# Mutating a helical minibinder against a DUF3455 protein

The target is a DUF3455 domain-containing protein from a Deltaproteobacteria bacterium. The site in question is built mostly from β-strands and neighboring loops, and the binder is a 63-residue, three-helix miniprotein.

Target sequence: MQARSTALLVCMIGCAKPGATPLPEGAHGPAAHPAGLVAPTVPPELAVPEGNKLSFMAAAKGVQIYESAADAGGTPAWKLHAPRADLVDDSGASVGSHYGGVDKGLPAGPYWEAKDGSRVHGAKPASVPNPGSIPLLRLEAADTSGNGVFSKVAFIHRLDTTGGAAPAGACDAGKQTEVVYTAKYYFYSTP

Starting binder: DILEKLKKSFETFKKYISDEIYKEFKKAYDEFIKKGEKNLTEEDRKMALKLMDEMSDFYFEAL

Computed backbone of the complex, before any changes:
């Protein structure tokens, strides 16, 4: 037990030690329980700046959408179009969605949207290869909207990735394909 | 023609460039815009294409 994450420390002092206060919240809403959030250990390339605290996490189950396109005169190849994924909590319940702005009439780039309607747009990537899958990422939030779990997100991790990499081999120009992926996303907010 | 493509590329991808290197990208971009299409050498055109590729790579990396 980390004495400090002991945010539980705060619980022990202020909350009259109900033990219950954070516990019933699991019944109330999405996976972002105040207690029990543990930031992952990451390579230095993916470090989140000090002053940002883990505030939400979810697993993703979905696809990377690819579109076959050729550069001028070149052989067509799969180019990443956008993600489309369900965000789920530890029980497997949906807590949000992940999508590309290009499919929603929004500025291009990746978006995460919670059930409470808050949304974050990721940018400024840093990555580490994860062989056999899409890379691990740290993203900096470009903007947020709404009032909720994503309203103050400043940084995002994509970790524990599986799948999602472009298919091997030739492709027919203009075709789309979907490649299954999973990941774990961690969201860090400013105080 | 190539500067028009470069302008569209910069406007689309500029937010994906990290703050650390953004000033270098902006400086290179501004130099091409200032020089003007008719004054671009063949080497300038190759460098402008490379700049566009590097900017788009940040975007695709974010997905």
């Amino acid at each position: 037990m980390q004495a400090r994450s002991t945010a539980l420390l705060v619980c022990m002092i202020g909350c009259a030690k109900p033990g219950a206060t954070p516990l019933p919240e699991g019944a109330h809403g999405p996976a972002a329980h105040p207690a029990g959030l543990v930031a992952p250990t990451v390579p230095p390339e993916l470090a989140v700046p000090e002053g940002n605290k883990l505030s939400f996490m979810a697993a993703a189950k979905g696809v990377q959408i690819y579109e076959s396109a050729a550069d001028a005169g070149g052989t067509p190849a799969w180019k990443l179009h956008a993600p489309r994924a369900d965000l789920v909590d530890d029980s497997g319940a949906s807590v949000g969605s992940h999508y590309g702005g290009v499919d929603k009439g929004l500025p291009a780039g990746p978006y995460w949207e919670a059930k409470d309607g808050s949304r974050v747009h990721g940018a400024k990537p840093a990555s580490v290869p994860n062989p056999g899958s899409i890379p691990l990422l740290r993203l900096e939030a470009a903007d947020t909207s709404g009032n909720g779990v994503f309203s103050k997100v400043a940084f995002i991790h994509r970790l524990d990735t599986t799948g999602g990499a472009a298919p091997a081999g030739a492709c027919d120009a203009g075709k789309q394909t979907e490649v299954v992926y999973t990941a774990k996303y961690y969201f860090y907010s400013t105080p | 023609d190539i500067l028009e493509k470069l302008k569209k590329s910069f406007e689309t991808f500029k937010k994906y460039i990290s703050d650390e290197i953004y000033k270098e990208f902006k400086k290179a971009y501004d130099e091409f815009i200032k020089k003007g299409e008719k004054n671009l050498t063949e080497e300038d055109r190759k460098m402008a294409l490379k700049l566009m590729d590097e900017m788009s790579d940040f975007y695709f990396e974010a997905l």

At the outset, the binder's third helix and C-terminus lie against target Leu80, Ala108 to Pro110, Pro125 and Ser127. The end of its first helix meets His121 and Ala123, and binder Asp19 forms a salt bridge with target Lys124.

Every structure and every shift in binding described here comes from computation, not experiment. Each round mutates the best design so far, the incumbent, and is judged against it. Mutated positions always belong to the binder.

## Round 1: Ser18→Gln + Lys23→Glu + Ala62→Thr

This variant scores far below the starting design. It yields no reliable model of the complex, so there are no new contacts to inspect. Beforehand, only Ala62 of the three had a steady hold, on target Pro110 and Pro125, but that does not identify the culprit. The starting design stays.

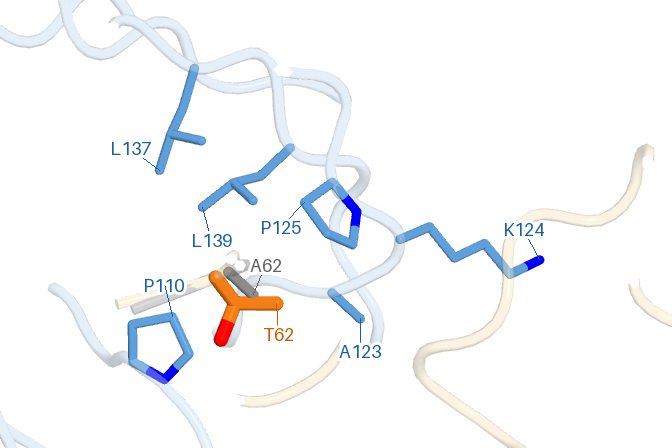
Ala62→Thr near target Pro110 and Pro125, with the old side chain in gray, the new one in orange and target residues in blue. Dashes in these pictures mark polar contacts in a single prediction; some don't hold up in repeat predictions, and the text doesn't count them.

## Round 2: Lys15→Ile + Ile17→Leu + Ser18→Gln

These mutations are computed to be strongly favorable, and they make a new incumbent. Ser18, in the loop after the first helix, had no lasting contact. The longer Gln18 rests on target Lys124 and hydrogen-bonds to the backbone of Pro125, a plausible source of the gain.

Ile15 only grazes target His121, where the lysine had packed, and position 17 still just brushes Lys124. The binder also shifts, ending a like-charge encounter between its Asp19 and target Glu140, which may help too.

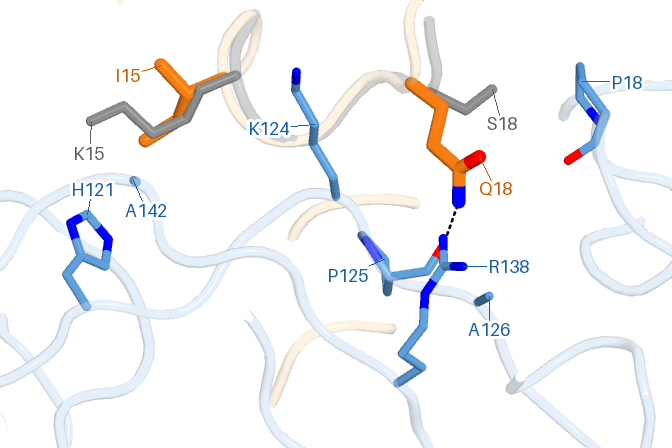
Lys15→Ile and Ser18→Gln near target His121, Lys124 and Pro125, with the old binder laid onto the new pose.

## Round 3: Ile15→Ala + Glu20→Trp + Leu51→Asn

The variant underperforms heavily in silico and is dropped. Ala15 gives up isoleucine's light contact with target His121 and Ala142, and as the binder moves, Gln18 stops packing on Lys124. Positions 20 and 51 engage the target neither before nor after, though swapping a helical leucine for asparagine could weaken the binder's own fold.

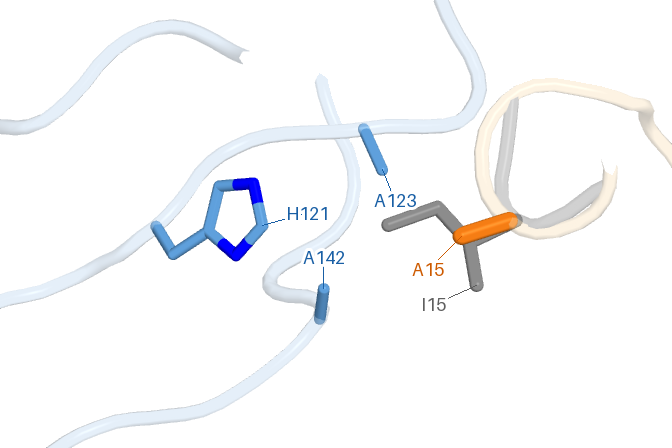
Ile15→Ala beside target His121, Ala123 and Ala142.

## Round 4: Asp19→Glu + Lys50→Trp + Glu61→Met

The computed result is about even, so the incumbent stands. Glu19 loses the salt bridge to target Lys124. Met61 keeps the packing on Pro125 and Ser127 but drops the hydrogen bond to the latter. Meanwhile Trp50 picks up Leu9, Val10 and Ile13 in the target's greasy N-terminal stretch. Gains and losses may simply cancel.

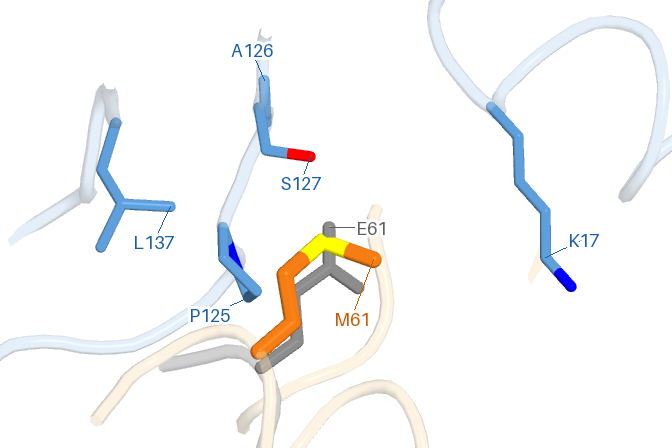
Glu61→Met beside target Pro125, Ser127 and Leu137.

## Round 5: Asp57→Glu + Phe58→Met + Glu61→Trp

This trio scores well below the incumbent and is discarded. Trp61 retains target Pro125 but loses Ser127 entirely, suggesting that its bulky ring fits this stretch of strand poorly. Glu57 lets go of target Met12, while Met58, like the phenylalanine before it, only skims Pro125.

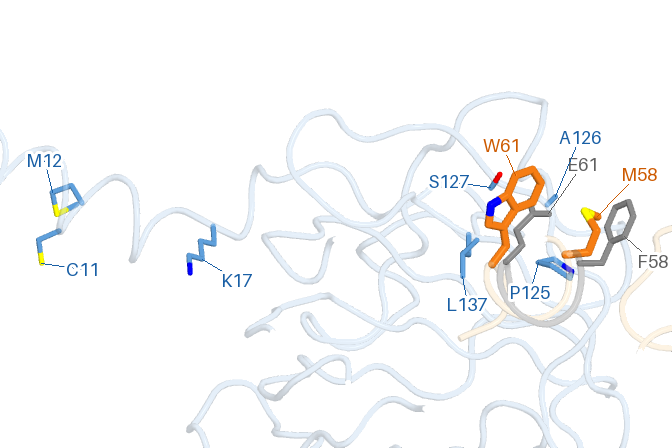
Glu61→Trp and Phe58→Met near target Met12, Pro125 and Ser127.

## Round 6: Glu54→Ser + Phe58→Asp + Leu63→Met

Together these are computed to be highly unfavorable, and none is kept. The contacts offer little explanation: Met63 preserves those of the leucine and adds target Ala82 and Pro83, Asp58 packs on Pro125, and position 54 stays free. Possibly a charge against a nonpolar proline ring is costly, or serine and aspartate, both weak helix formers, loosen the third helix.

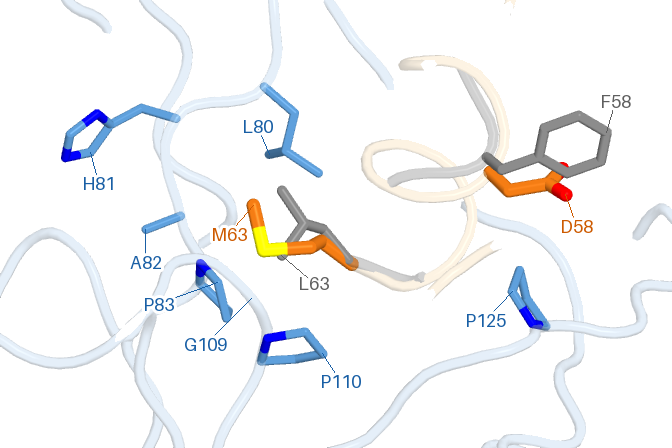
Leu63→Met and Phe58→Asp near target Leu80, Pro83, Pro110 and Pro125.

## Round 7: Ile15→Val + Glu20→Asn + Phe58→Thr

The variant scores level with the incumbent, which remains in place. Val15 slips out of reach of target His121 and Ala142, Thr58 settles onto Pro125, and Asn20 finds no partner. Ala15 lost those same light contacts in round 3, so that loss alone probably does not explain the earlier drop.

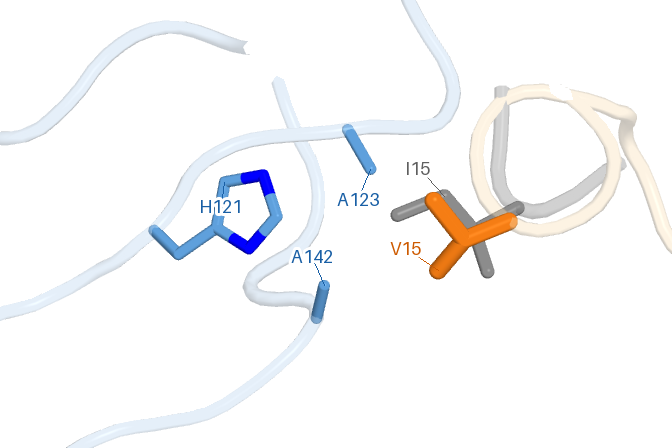
Ile15→Val beside target His121, Ala123 and Ala142.

## Round 8: Tyr16→Asp + Glu24→Val + Glu54→Arg

This combination underperforms in silico and is set aside. Tyr16, at the end of the first helix, hydrogen-bonded to target His121 and the Ala108 backbone. Asp16 trades both bonds for one to the Lys124 backbone and stays against Ala123, where its charge may be hard to accommodate. Positions 24 and 54 have no steady partners in either form.

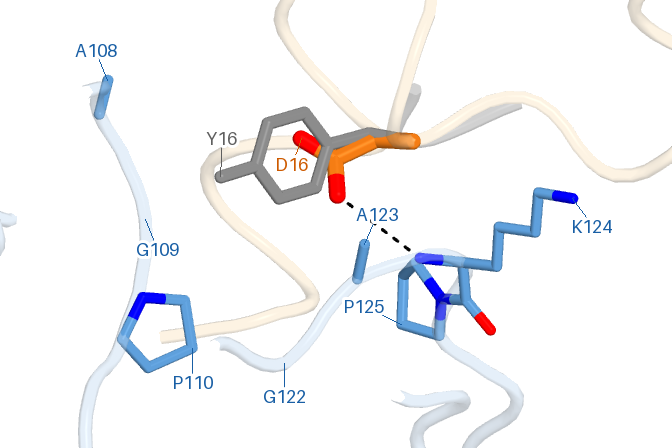
Tyr16→Asp near target Ala108, Ala123 and Lys124.

## Round 9: Phe58→Ile + Phe60→Leu + Ala62→Thr

These third-helix mutations outperform the incumbent in silico, and all three are carried forward. Ala62 touched target Pro110 and Pro125; the branched Thr62 also reaches Ala123 and Leu139, apparently filling this nonpolar hollow better. Ile58 packs on the Pro125 that phenylalanine only skimmed, and Leu60 keeps hold of Leu80.

In the shifted pose, binder Tyr16 gains a backbone-to-backbone hydrogen bond with target Lys124. Both Thr62 and Gln18 appeared in round 1, so that result evidently depended on the surrounding sequence.

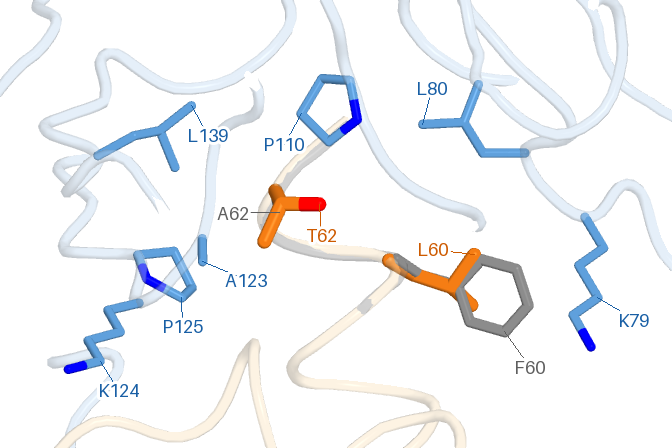
Ala62→Thr and Phe60→Leu among target Leu80, Pro110, Ala123, Pro125 and Leu139.

## Round 10: Gln18→Glu + Lys50→Glu + Glu54→Ala

The set is computed to be unfavorable and goes no further. Glu18 still lies on target Lys124, but the hydrogen bond to the Pro125 backbone disappears. That makes chemical sense, since glutamine's amide can donate to a carbonyl and a carboxylate cannot. Glu50 has no steady contact, and Ala54 merely brushes target Thr6.

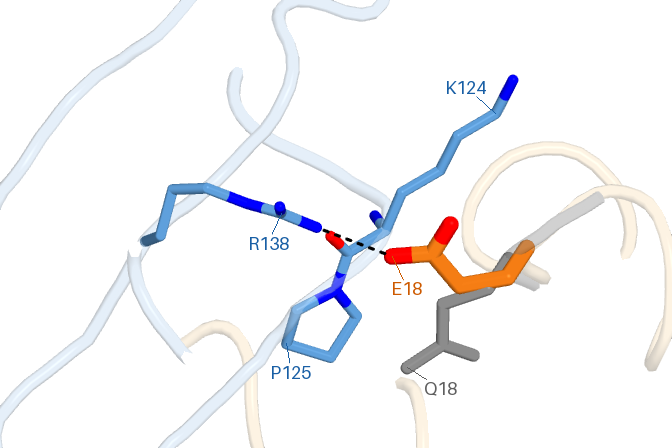
Gln18→Glu beside target Lys124, Pro125 and Arg138.

## Round 11: Tyr16→Ser + Glu24→Ile + Glu61→Leu

This variant scores above the incumbent and replaces it. Ser16 sheds all of tyrosine's side-chain contacts, keeping only the backbone bond to target Lys124. The binder resettles, with Ile15 now packed on target His121 and Ala142, and Leu63 on Pro83. A small, neutral residue at 16 may leave room for that fit.

Leu61 gives up glutamate's hydrogen bond to target Ser127, but holds Pro125 and Ser127 and adds Leu137, a natural hydrophobic partner. Ile24 comes along without engaging the target.

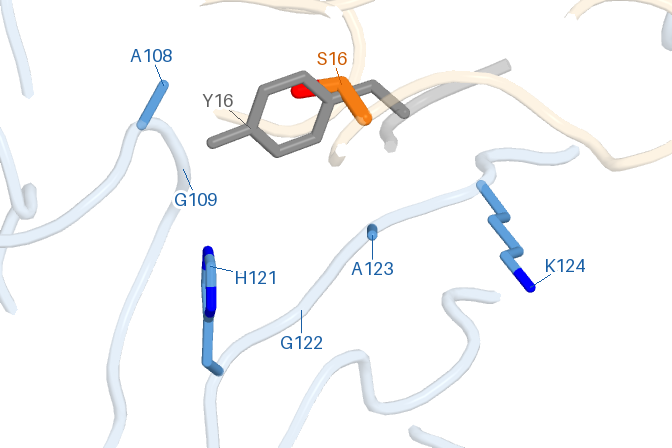
Tyr16→Ser near target Ala108, His121, Ala123 and Lys124.

## Round 12: Gln18→Gly + Ala28→Val + Leu63→Gln

In silico, the variant underperforms, leaving the incumbent unchanged. With no side chain, Gly18 loses the bond to target Pro125 and hardly reaches Lys124. Gln63 keeps the backbone bonds to target Gln64 and Arg158 and gains one to the His81 backbone, but leaves Gly109 and Pro110. Either loss could be responsible, while position 28 stays off the interface.

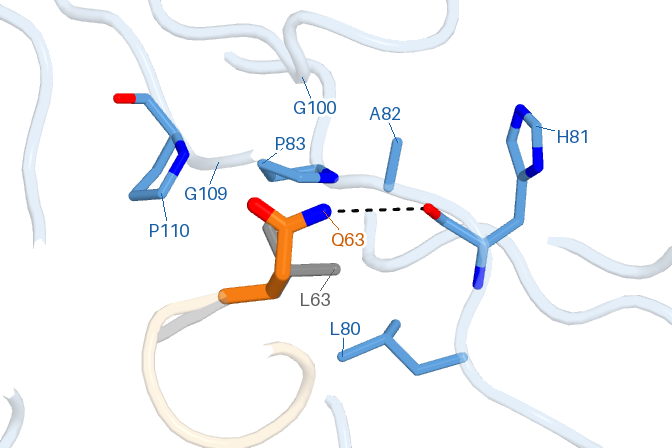
Leu63→Gln among target Leu80, His81, Pro83, Gly109 and Pro110.

## Round 13: Phe13→Tyr + Tyr59→Phe + Leu60→Tyr

These aromatic substitutions score below the incumbent and are not retained. Phe59 covers target Ala108 and Gly109 just as tyrosine did, and position 13 has no steady target contact. Tyr60 keeps Leu80 but loses Lys79, and binder Leu63 comes off Pro83. The larger ring at 60 may disturb how the helix end sits.

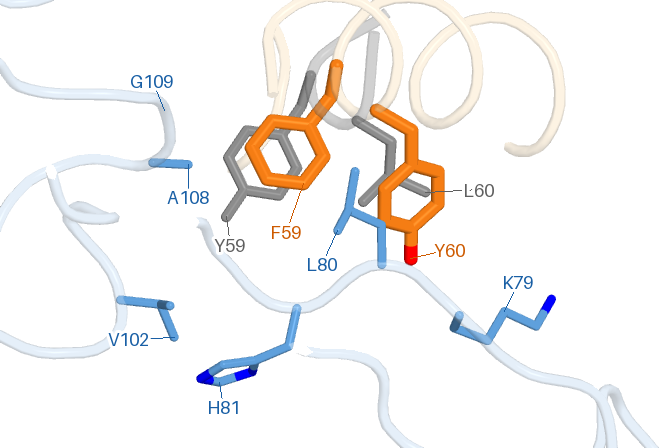
Tyr59→Phe and Leu60→Tyr near target Lys79, Leu80, Ala108 and Gly109.

## Round 14: Ser16→Tyr + Met47→Leu + Ile58→Arg

The computed effect is sharply unfavorable, so the incumbent holds. Tyr16 regains hydrogen bonds to target His121 and the Ala108 loop, yet binder Ile15 no longer packs on His121 and Ala142. This mirrors round 11 and suggests that the two neighbors compete for space. Arg58 also makes only glancing contact with Pro125, and position 47 remains clear of the target.

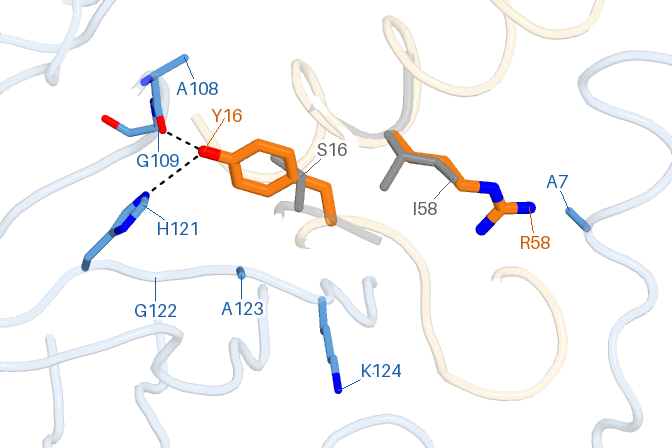
Ser16→Tyr and Ile58→Arg, with target Ala108, Gly109, His121 and Lys124.

## Round 15: Ile24→Val + Leu60→Arg + Thr62→Pro

This variant falls far below the incumbent in silico and is dropped. No dependable pose emerges, so any explanation is conjecture. Proline lacks a backbone NH and could distort the helix where Thr62 filled its hollow, while Arg60 would bring a positive charge toward target Lys79. Ile24 had no steady contact to lose.

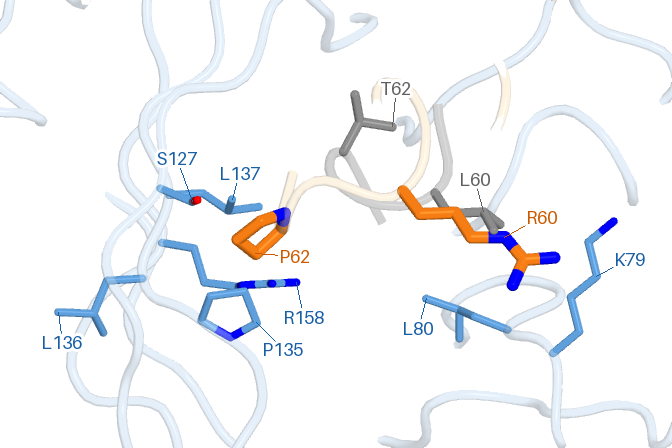
Thr62→Pro and Leu60→Arg with target Lys79, Leu80 and Leu137, the variant laid onto the earlier design's pose.

## The resulting design

The best design overall is the one from round 11, which also carries the mutations of rounds 2 and 9. It scores far above the start, and its interface is predicted with confidence.

Final binder: DILEKLKKSFETFKISLQDEIYKIFKKAYDEFIKKGEKNLTEEDRKMALKLMDEMSDIYLLTL

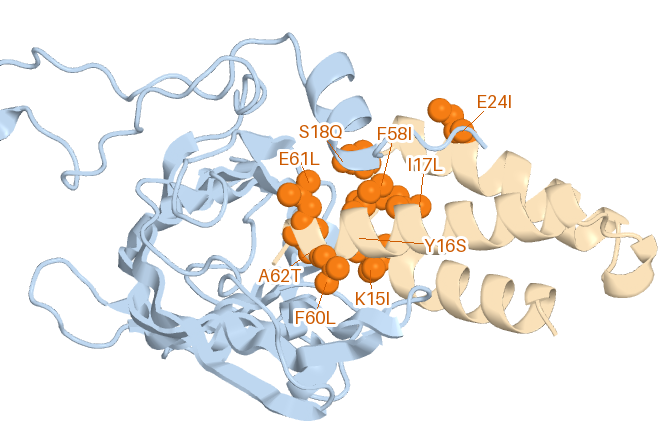
The whole final complex, with the target in pale blue, the binder in pale orange and the side chains that differ from the start as orange spheres.

## What this target wants

Mutations came in groups, so preferences at single positions are inferences. The predictions favor a binder that grips the target's strand around Pro125 with two segments.

The first is positions 58 to 63, where mostly nonpolar, medium-sized side chains do best. Ile58 covers target Pro125, Leu60 meets Lys79 and Leu80, and Leu61 extends to Leu137. Tyr59 lays its ring on Ala108 and Gly109, and the compact Thr62 sits among Pro110, Ala123, Pro125 and Leu139. Leu63 packs between Leu80 and Pro110 while its backbone bonds to Gln64 and Arg158.

The second is positions 15 to 19. Here the models favor a branched hydrophobe at 15 against target His121 and Ala142, a small neutral residue at 16, and glutamine at 18 to bond with the Pro125 backbone. Asp19 pairs with Lys124, although one variant loses that bridge at no net computed cost.

The predictions argue against charge at 58, large rings at 60 or 61, proline at 62, replacing Leu63, and removing the amide at 18. Once Leu61 and Thr62 are in place, they also disfavor tyrosine at 16, despite its extra hydrogen bonds.